Antibody Fv design against a Marchantia Copia-like N-terminal domain

The binder covered two adjoining surfaces of its target, a retrotransposon Copia-like N-terminal domain-containing protein from Marchantia polymorpha: an N-terminal loop rich in charged residues, and a partly hydrophobic helical face. All structures here were modeled rather than measured, so every effect on binding is a prediction.

Target sequence: MGLAKMEIERFNGKGDFALWRQRMKAILVQMKISKTIDPEAKHAESITAEDKAEMNELAYSTIGLYLGDKVLREVANEKTAIGVWAKL

Starting Fv: VH: QVQLVQSGAEVKKPGASVKVSCKASGYTSIVDLDSWVRQAPGQGIEWMGWIFPSPGITNYAQKVQGRVTMTTDRSTSTAYMDLRSLRSDDTAVYYCARRGVTEDGDIVTLYDMDVWGQGTTVTVSS VL: DVVMTQSPLSLPVTLGQPASISCRSSQSLRNVDGINYLNWFQQRPGQSPRRLIYKVTNTDSGVPDRFSGSGSGTDFTLKISRVEAEDVGFYYCMQDFYLTTTFGGGTKVEIK

The predicted pose of the binder on its target:
Amino acid sequence: MGLAKMEIERFNGKGDFALWRQRMKAILVQMKISKTIDPEAKHAESITAEDKAEMNELAYSTIGLYLGDKVLREVANEKTAIGVWAKL
Amino acid sequence: QVQLVQSGAEVKKPGASVKVSCKASGYTSIVDLDSWVRQAPGQGIEWMGWIFPSPGITNYAQKVQGRVTMTTDRSTSTAYMDLRSLRSDDTAVYYCARRGVTEDGDIVTLYDMDVWGQGTTVTVSS
Amino acid sequence: DVVMTQSPLSLPVTLGQPASISCRSSQSLRNVDGINYLNWFQQRPGQSPRRLIYKVTNTDSGVPDRFSGSGSGTDFTLKISRVEAEDVGFYYCMQDFYLTTTFGGGTKVEIK
Repeated sequence: MGLAKMEIERFNGKGDFALWRQRMKAILVQMKISKTIDPEAKHAESITAEDKAEMNELAYSTIGLYLGDKVLREVANEKTAIGVWAKL
Repeated sequence: QVQLVQSGAEVKKPGASVKVSCKASGYTSIVDLDSWVRQAPGQGIEWMGWIFPSPGITNYAQKVQGRVTMTTDRSTSTAYMDLRSLRSDDTAVYYCARRGVTEDGDIVTLYDMDVWGQGTTVTVSS
Repeated sequence: DVVMTQSPLSLPVTLGQPASISCRSSQSLRNVDGINYLNWFQQRPGQSPRRLIYKVTNTDSGVPDRFSGSGSGTDFTLKISRVEAEDVGFYYCMQDFYLTTTFGGGTKVEIK
């Protein structure tokens, strides 16, 4: 189990997407919010709908930090972390 | 740009609880992270945990797991650290630190910024 | 967890002489871009910790040029080229390569 490196280059639509995706997922795992991008995720019973929404907002914002402007414009209509993740 | 101001010193008896506050001028981003550390007299710095203010996700050091609760109040930009069942070895200066985002061209670094509060002395004695 | 090990734990030095403090991490702190995420903090008696050096070699504003850092991967060194009386206190290494930061146990610098 490796700890995630927090410094990576933004994805601008060029370069190794698979590697960027791998690193981005590792960051979300370290932040304890990787369930936000997993359509099969099961949340603990104590997690409220409000908590899930806030977790999604954090993941959505974090992913956006690591995207270049061109890619951000391509996913601008996605409102959820899983939506952005899937469209990439 | 962000300043962190902590609540004042506390004197407690064993078995009591203490809640330390850490107020900022504001959060700069939803991805900002609050960390708490402590330093017992004559000892090194011990990490206690971190919290993302929204959605309140936490990670606590094993030694305080079960006795600590970290929370935030986003409306007042204030983080809290509540330590219960106090023991004499909890006597320490408690610090909050806020970490955020830096960008250098296309390189993004989360949590590269390290801003500390002034510290809160908690003394636990009979 | 990344364990940070400092040596020595106590470092008595003569004024004007150099001092050297070692820090070792249980895992590499080196990013693929060559940057190492190791910092040094100073804590003078009765004061809060103050960052001296970030990313191994970069000195913070107001830090005297007698302080320097070196190293990579798992082995790092803080050097004070000529110790002054105001340098008395504790020194800590800290890694922020990962989300959960960890500190070394500290090195007490004192004048003998």

H: and L: mark the binder's heavy and light chains, and unprefixed residues belong to the target. Numbering runs sequentially along each chain, with no antibody scheme. At the start, CDR-H3 ran alongside target residues M6 to R10, CDR-H1 and CDR-H2 covered the helices around L58 and M31, and the light chain met mainly the N-terminal loop. Each trial was built on the baseline, the best design up to that point.

1. H:F52→W + H:S54→V. In CDR-H2, H:F52 lay against M31 and L58, while H:S54 grazed E54 and L58. The pair was predicted to weaken affinity for the target. The variant could not be placed reliably, so its contacts were unknown. Both replacements were bulkier and may have crowded the helical face.

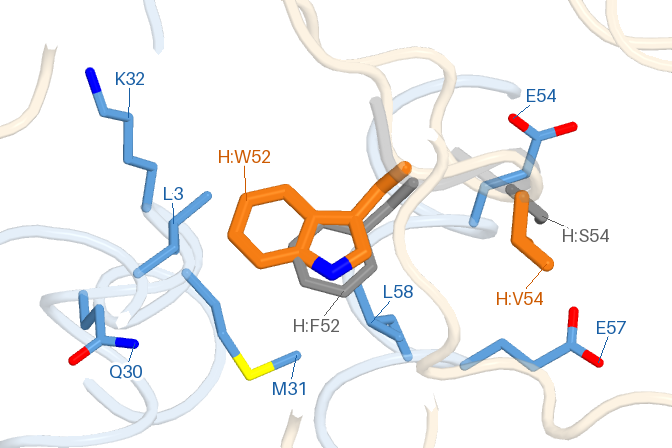
H:F52→W + H:S54→V near M31, E54 and L58, with old side chains in gray, new ones in orange and target residues in blue, as in every close-up. The close-ups each come from a single predicted structure, whose polar contacts are dashed; the discussion ignores those that don't recur across predictions.

2. H:P55→A + L:L99→E. H:P55 rested on E54, M55 and L58. In CDR-L3, L:L99 touched M6, Q30 and M31, and its backbone hydrogen-bonded to Q30. The binder with these mutations was predicted to underperform the baseline by a wide margin. No dependable binding mode emerged. A carboxylate would be poorly suited to methionine neighbors, and alanine may have loosened a turn that proline held rigid.

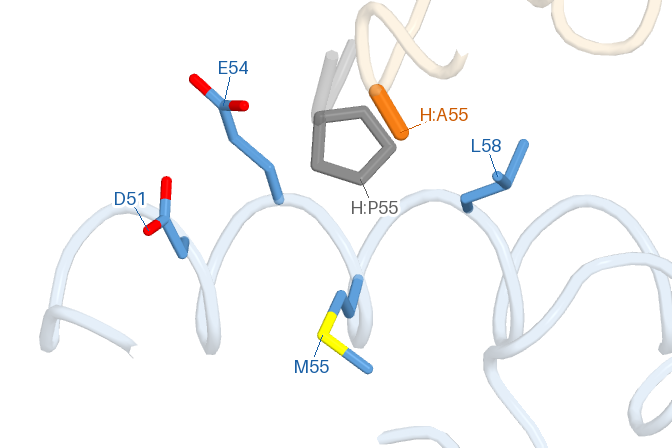
H:P55→A beside D51, E54, M55 and L58.

3. H:I30→L + H:T58→V + H:L110→I. H:I30 met E57 and L58, the H:T58 backbone hydrogen-bonded to K32, and H:L110 sat against M6 and Y66. Versus the baseline, this variant was probably a much weaker binder. Its position on the target was uncertain. The swaps barely altered size, so branching or the lost threonine hydroxyl may have mattered.

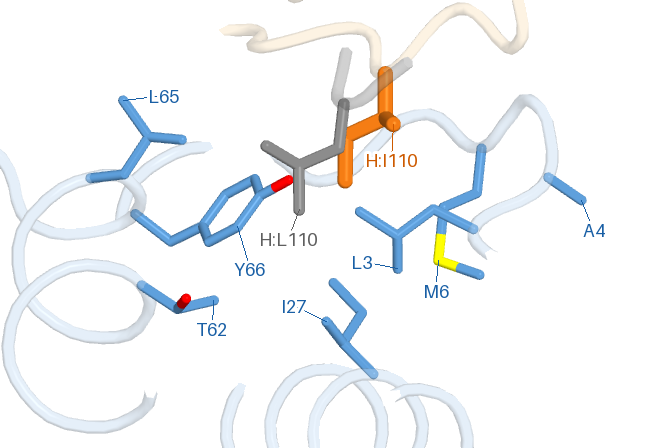
H:L110→I among M6, I27, L65 and Y66.

4. H:F52→W + H:P55→N. Both original residues touched L58, with H:F52 also reaching M31 and H:P55 reaching E54 and M55. Predicted binding strength shrank sharply. The model did not settle on a trustworthy complex. Tryptophan at H:52 and loss of H:P55 had each now appeared in different losing combinations, suggesting that this hydrophobic patch was sensitive to loop shape.

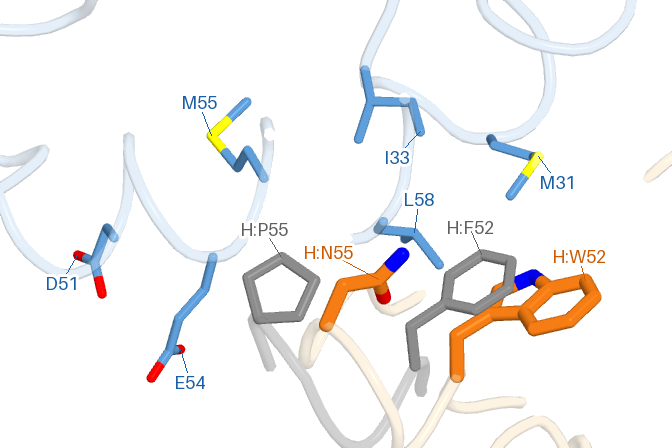
H:P55→N + H:F52→W laid onto the earlier design's pose, near M31, E54, M55 and L58.

5. H:I57→M + H:I107→L. H:I57 leaned on K32, and H:I107 in CDR-H3 lay across E7 and E9. With these mutations applied, the hold on the target was expected to weaken greatly. No reliable placement was found. Both sites stayed hydrophobic but lost beta branching, and the contacts did not explain the drop.

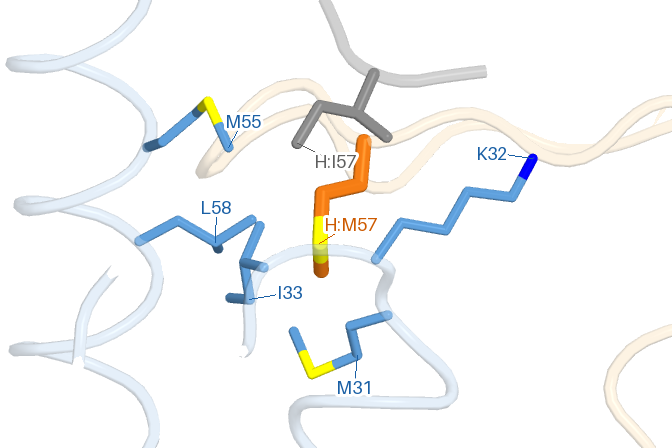
H:I57→M laid onto the earlier design's pose, near M31, K32 and I33.

6. H:D106→R + L:Y98→M. H:D106 made a backbone-to-backbone hydrogen bond with R10, with its charge close to the similarly charged E9. L:Y98 touched L3. The pair was predicted to cut affinity severely. The binding geometry was unresolved. Arginine could have relieved repulsion from E9 only to meet it from R10, and the light chain also lost an aromatic ring.

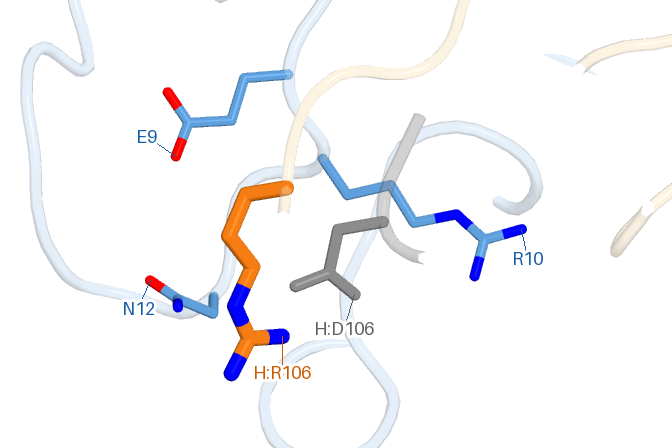
H:D106→R near E9, R10 and N12.

7. H:S54→D + H:I57→T + H:V108→P. H:S54 brushed E54 and L58, and H:I57 contacted K32. H:V108 paired its backbone with I8 and lay against R10 and Y66. This binder was predicted to fall far short of the baseline. It had no convincing docked position. Proline lacks an amide hydrogen and may have broken the pairing with I8, while aspartate could have been repelled by E54.

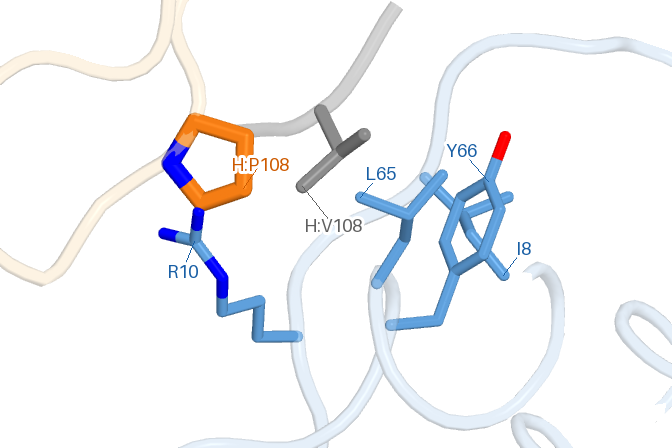
H:V108→P laid onto the earlier design's pose, near I8, R10 and Y66.

8. H:I57→V + H:I107→K + L:T57→S. H:I57 touched K32, H:I107 touched E7 and E9, and L:T57 in CDR-L2 had no steady target contact. Versus the baseline, this variant was probably the stronger binder, and all three mutations were carried forward. H:V57 still met K32, H:K107 lay against E7, and L:S57 stayed clear. Nearby, H:F52 gained L3, H:P53 gained L58, and H:P55 traded L58 for D51. The contact of H:V31 with S61 and the H:T58 hydrogen bond were lost. Lysine plausibly suited the acidic stretch, although no salt bridge appeared and its effect was not isolated.

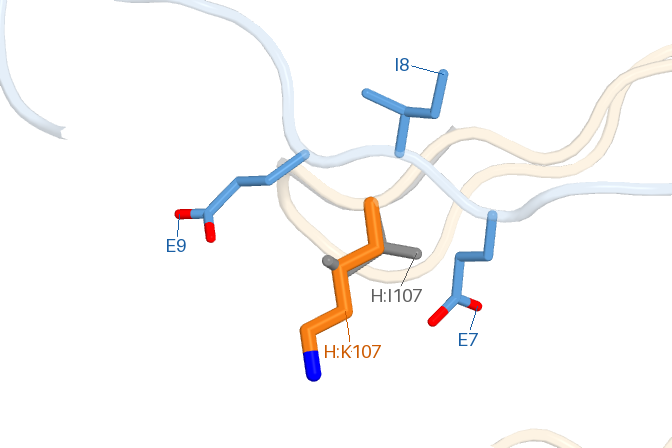
H:I107→K beside E7, I8 and E9.

9. H:Y111→E + L:D96→L. In the new baseline, H:Y111 grazed K5 and M31, while L:D96 lay against K5 and formed a salt bridge with it. Modeled binding strength fell steeply. The binder shifted, with H:E111 forming a bridge to K5 and L:L96 only skimming the target's N-terminus. H:V31 lost L65, which H:V108 picked up. A bridge from a different position apparently could not make up for the original arrangement.

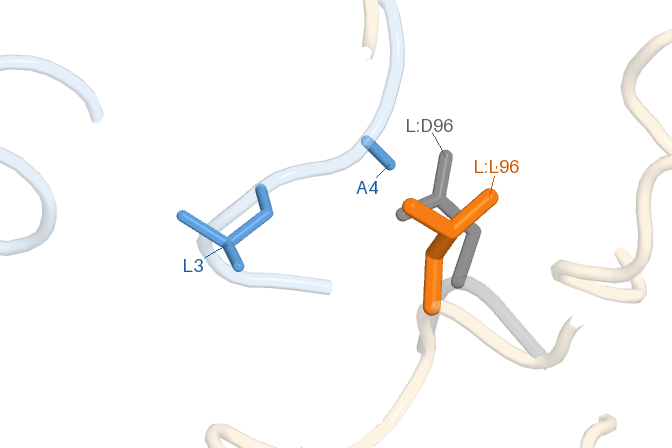
L:D96→L near L3 and A4, with the old binder laid onto the new pose.

10. H:F52→Y + H:S54→G. H:F52 now rested on L3 and M31, and H:S54 lightly touched M31, I33 and L58. With this pair applied, binding was expected to weaken. H:Y52 met M31 and L58, and H:G54 only brushed E54. H:W50 lost L3 and H:P55 lost D51. The added hydroxyl may have fitted this hydrophobic spot poorly, or glycine may have made the loop too flexible.

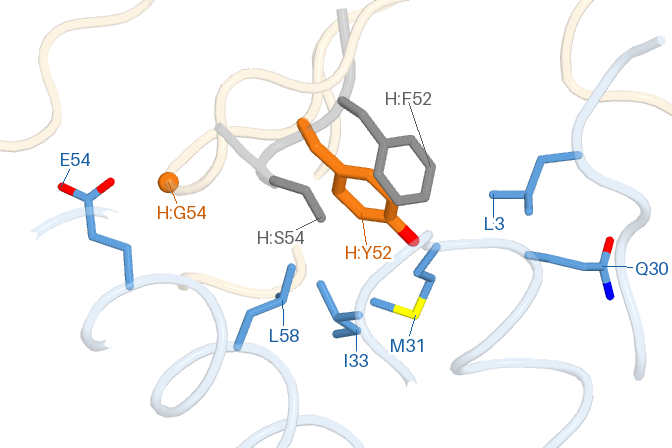
H:F52→Y + H:S54→G near L3, M31, E54 and L58.

11. H:I30→D + H:D106→E + L:D33→N. H:I30 lay on E57, L58 and S61. H:D106 paired with the R10 backbone near E9, and L:D33 hydrogen-bonded to the E7 backbone. The set was predicted to lower affinity substantially. The complex could not be modeled with confidence. Aspartate at H:30 was a plausible cause, since it replaced hydrophobic cover for L58 with a negative charge beside E57.

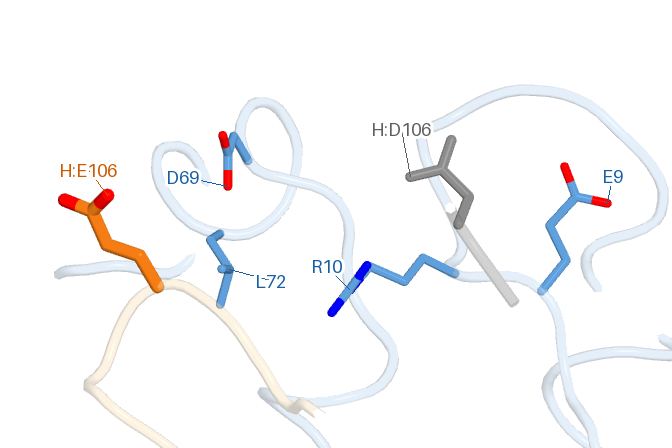
H:D106→E laid onto the earlier design's pose, near E9 and R10.

12. H:S54→K + H:V108→P + L:V32→D. H:S54 skimmed M31, I33 and L58, and L:V32 skimmed R23. H:V108 held the I8 backbone and touched R10 and Y66. The resulting binder was predicted to trail the baseline badly. Where it sat was unclear. As in trial 7, proline may have disrupted the backbone pairing, though the accompanying charged residues could also have contributed.

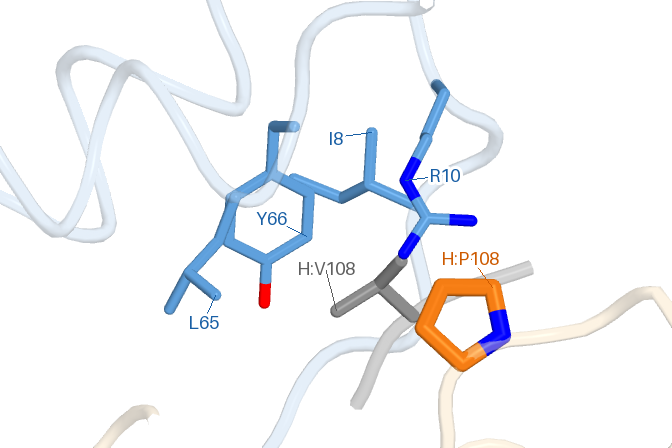
H:V108→P on the earlier design's pose, with I8, R10, L65 and Y66.

13. H:D112→K + L:F97→L. Both original residues engaged K5, H:D112 through side-chain packing and a salt bridge, and L:F97 through a backbone-to-backbone hydrogen bond. Versus the baseline, this variant was probably far weaker. The binder moved and H:K112 had no lasting target contact. L:L97 touched K5, but its backbone paired with M6. The charge reversal was the likelier cause, as it put a lysine where K5 had found an acidic partner.

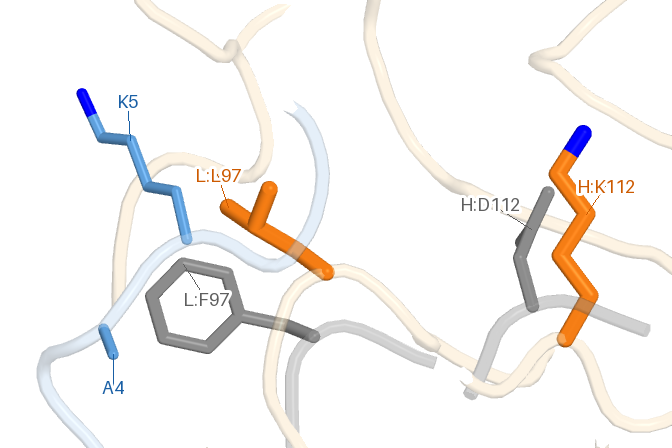
L:F97→L + H:D112→K near A4 and K5.

14. L:V32→E + L:Y37→F + L:Y98→F. L:V32 grazed R23, L:Y37 lay against K5 and hydrogen-bonded to the E7 backbone, and L:Y98 covered G2 and A4. Predicted binding strength declined. L:E32 and L:D33 both formed salt bridges with R23. L:F37 touched K5 and M6 without the hydrogen bond, and L:F98 kept only A4. The new bridges may have been too exposed to offset the losses, which included thinner coverage of the N-terminus.

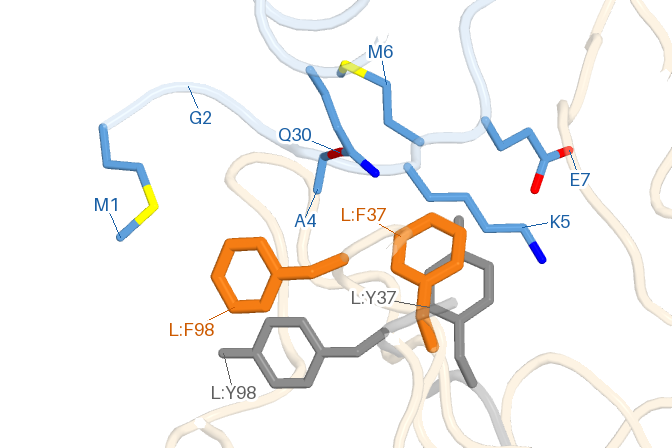
L:Y98→F + L:Y37→F near G2, A4, K5, M6 and E7.

15. H:T109→S + L:F97→M. H:T109 rested on E7, and L:F97 paired with the K5 backbone. With these mutations applied, the interaction was expected to weaken. H:S109 still met E7, but L:M97 only brushed L3, A4 and K5. H:D106 gained E9 and L:L99 gained Q30. Losing the backbone bond to K5 may have loosened the grip of CDR-L3.

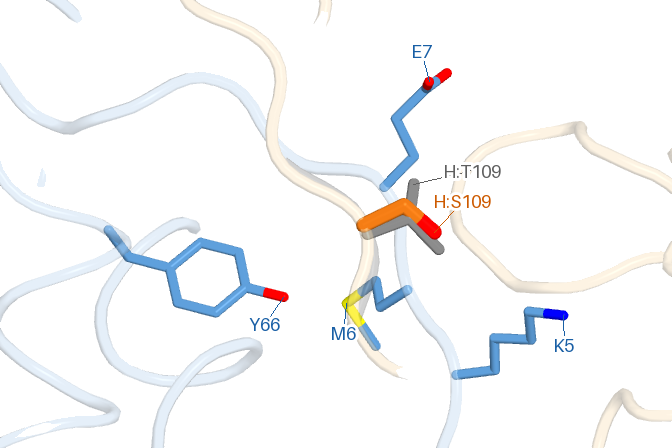
H:T109→S near K5, M6, E7 and Y66.

16. L:Y37→F + L:F97→L. L:Y37 touched K5 and hydrogen-bonded to the E7 backbone, while L:F97 paired with the K5 backbone. The pair was predicted to improve affinity greatly and was carried forward. L:F37 stayed against K5 without the hydrogen bond, and L:L97 kept the backbone pairing while adding contact with A4. On the helices, H:V31 gained T62, H:L110 gained I27, and the H:V108 backbone hydrogen-bonded to Y66. The slightly trimmed side chains may have let the whole Fv seat better. H:W50 and H:F52 lost L3, as in several weaker variants, so those contacts appeared dispensable. Both mutations had featured separately in losing combinations (trials 13 and 14), so either they worked together or their earlier partners had masked a benefit.

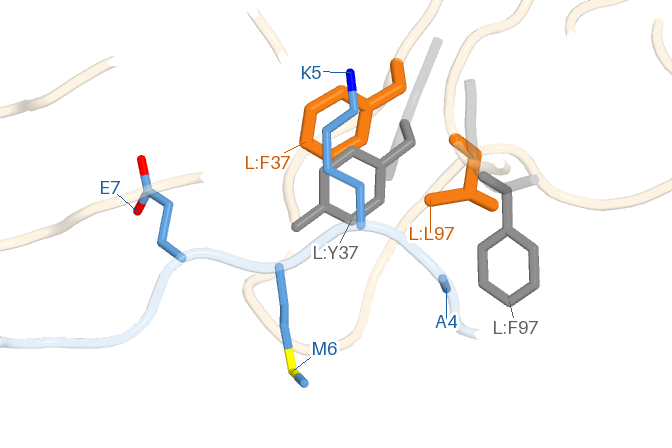
L:F97→L + L:Y37→F near A4, K5, M6 and E7.

The best design overall came from trial 16 and carried H:I57→V + H:I107→K + L:T57→S + L:Y37→F + L:F97→L. It was predicted to bind far better than the starting Fv, with moderate confidence in the modeled interface.

Final Fv: VH: QVQLVQSGAEVKKPGASVKVSCKASGYTSIVDLDSWVRQAPGQGIEWMGWIFPSPGVTNYAQKVQGRVTMTTDRSTSTAYMDLRSLRSDDTAVYYCARRGVTEDGDKVTLYDMDVWGQGTTVTVSS VL: DVVMTQSPLSLPVTLGQPASISCRSSQSLRNVDGINFLNWFQQRPGQSPRRLIYKVSNTDSGVPDRFSGSGSGTDFTLKISRVEAEDVGFYYCMQDLYLTTTFGGGTKVEIK

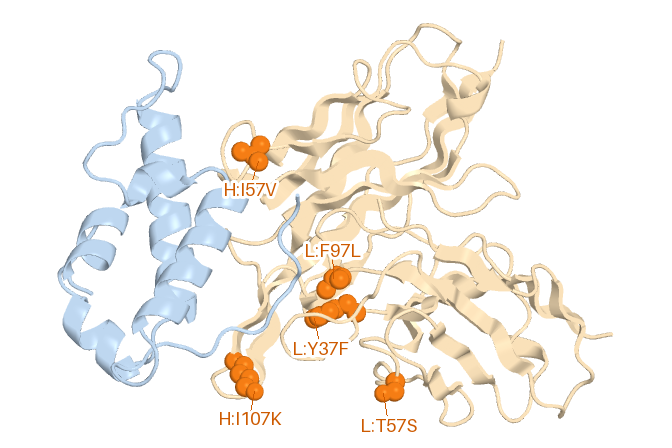
The whole final complex, with the target in pale blue, the binder in pale orange and side chains that differ from the start as orange spheres.

Because mutations always came in groups, preferences at single positions remained inferences. On the N-terminal loop, the predictions favored surrounding K5 with the acidic H:D112 and L:D96, phenylalanine at L:37, and a leucine at L:97 that kept its backbone bond. They also favored CDR-H3 backbone pairing with I8 and R10, acidic partners for R10 at H:103 and H:106, lysine at H:107 beside E7, and tyrosine at L:98 over the N-terminus.

On and beside the helices, the predictions favored closely fitted hydrophobic residues: H:I30, H:V31 and H:P53 around L58, H:F52 on M31, H:P55 on M55, H:V57 on K32, H:V108 and H:L110 on Y66, and L:L99 on Q30. A small serine at H:54 hydrogen-bonded to the M31 backbone. The changes to avoid, going by the variants predicted to be weaker, were proline at H:108, larger rings at H:52, replacement of H:P55, charges at H:30, H:54 or L:99, and removal of either aspartate beside K5.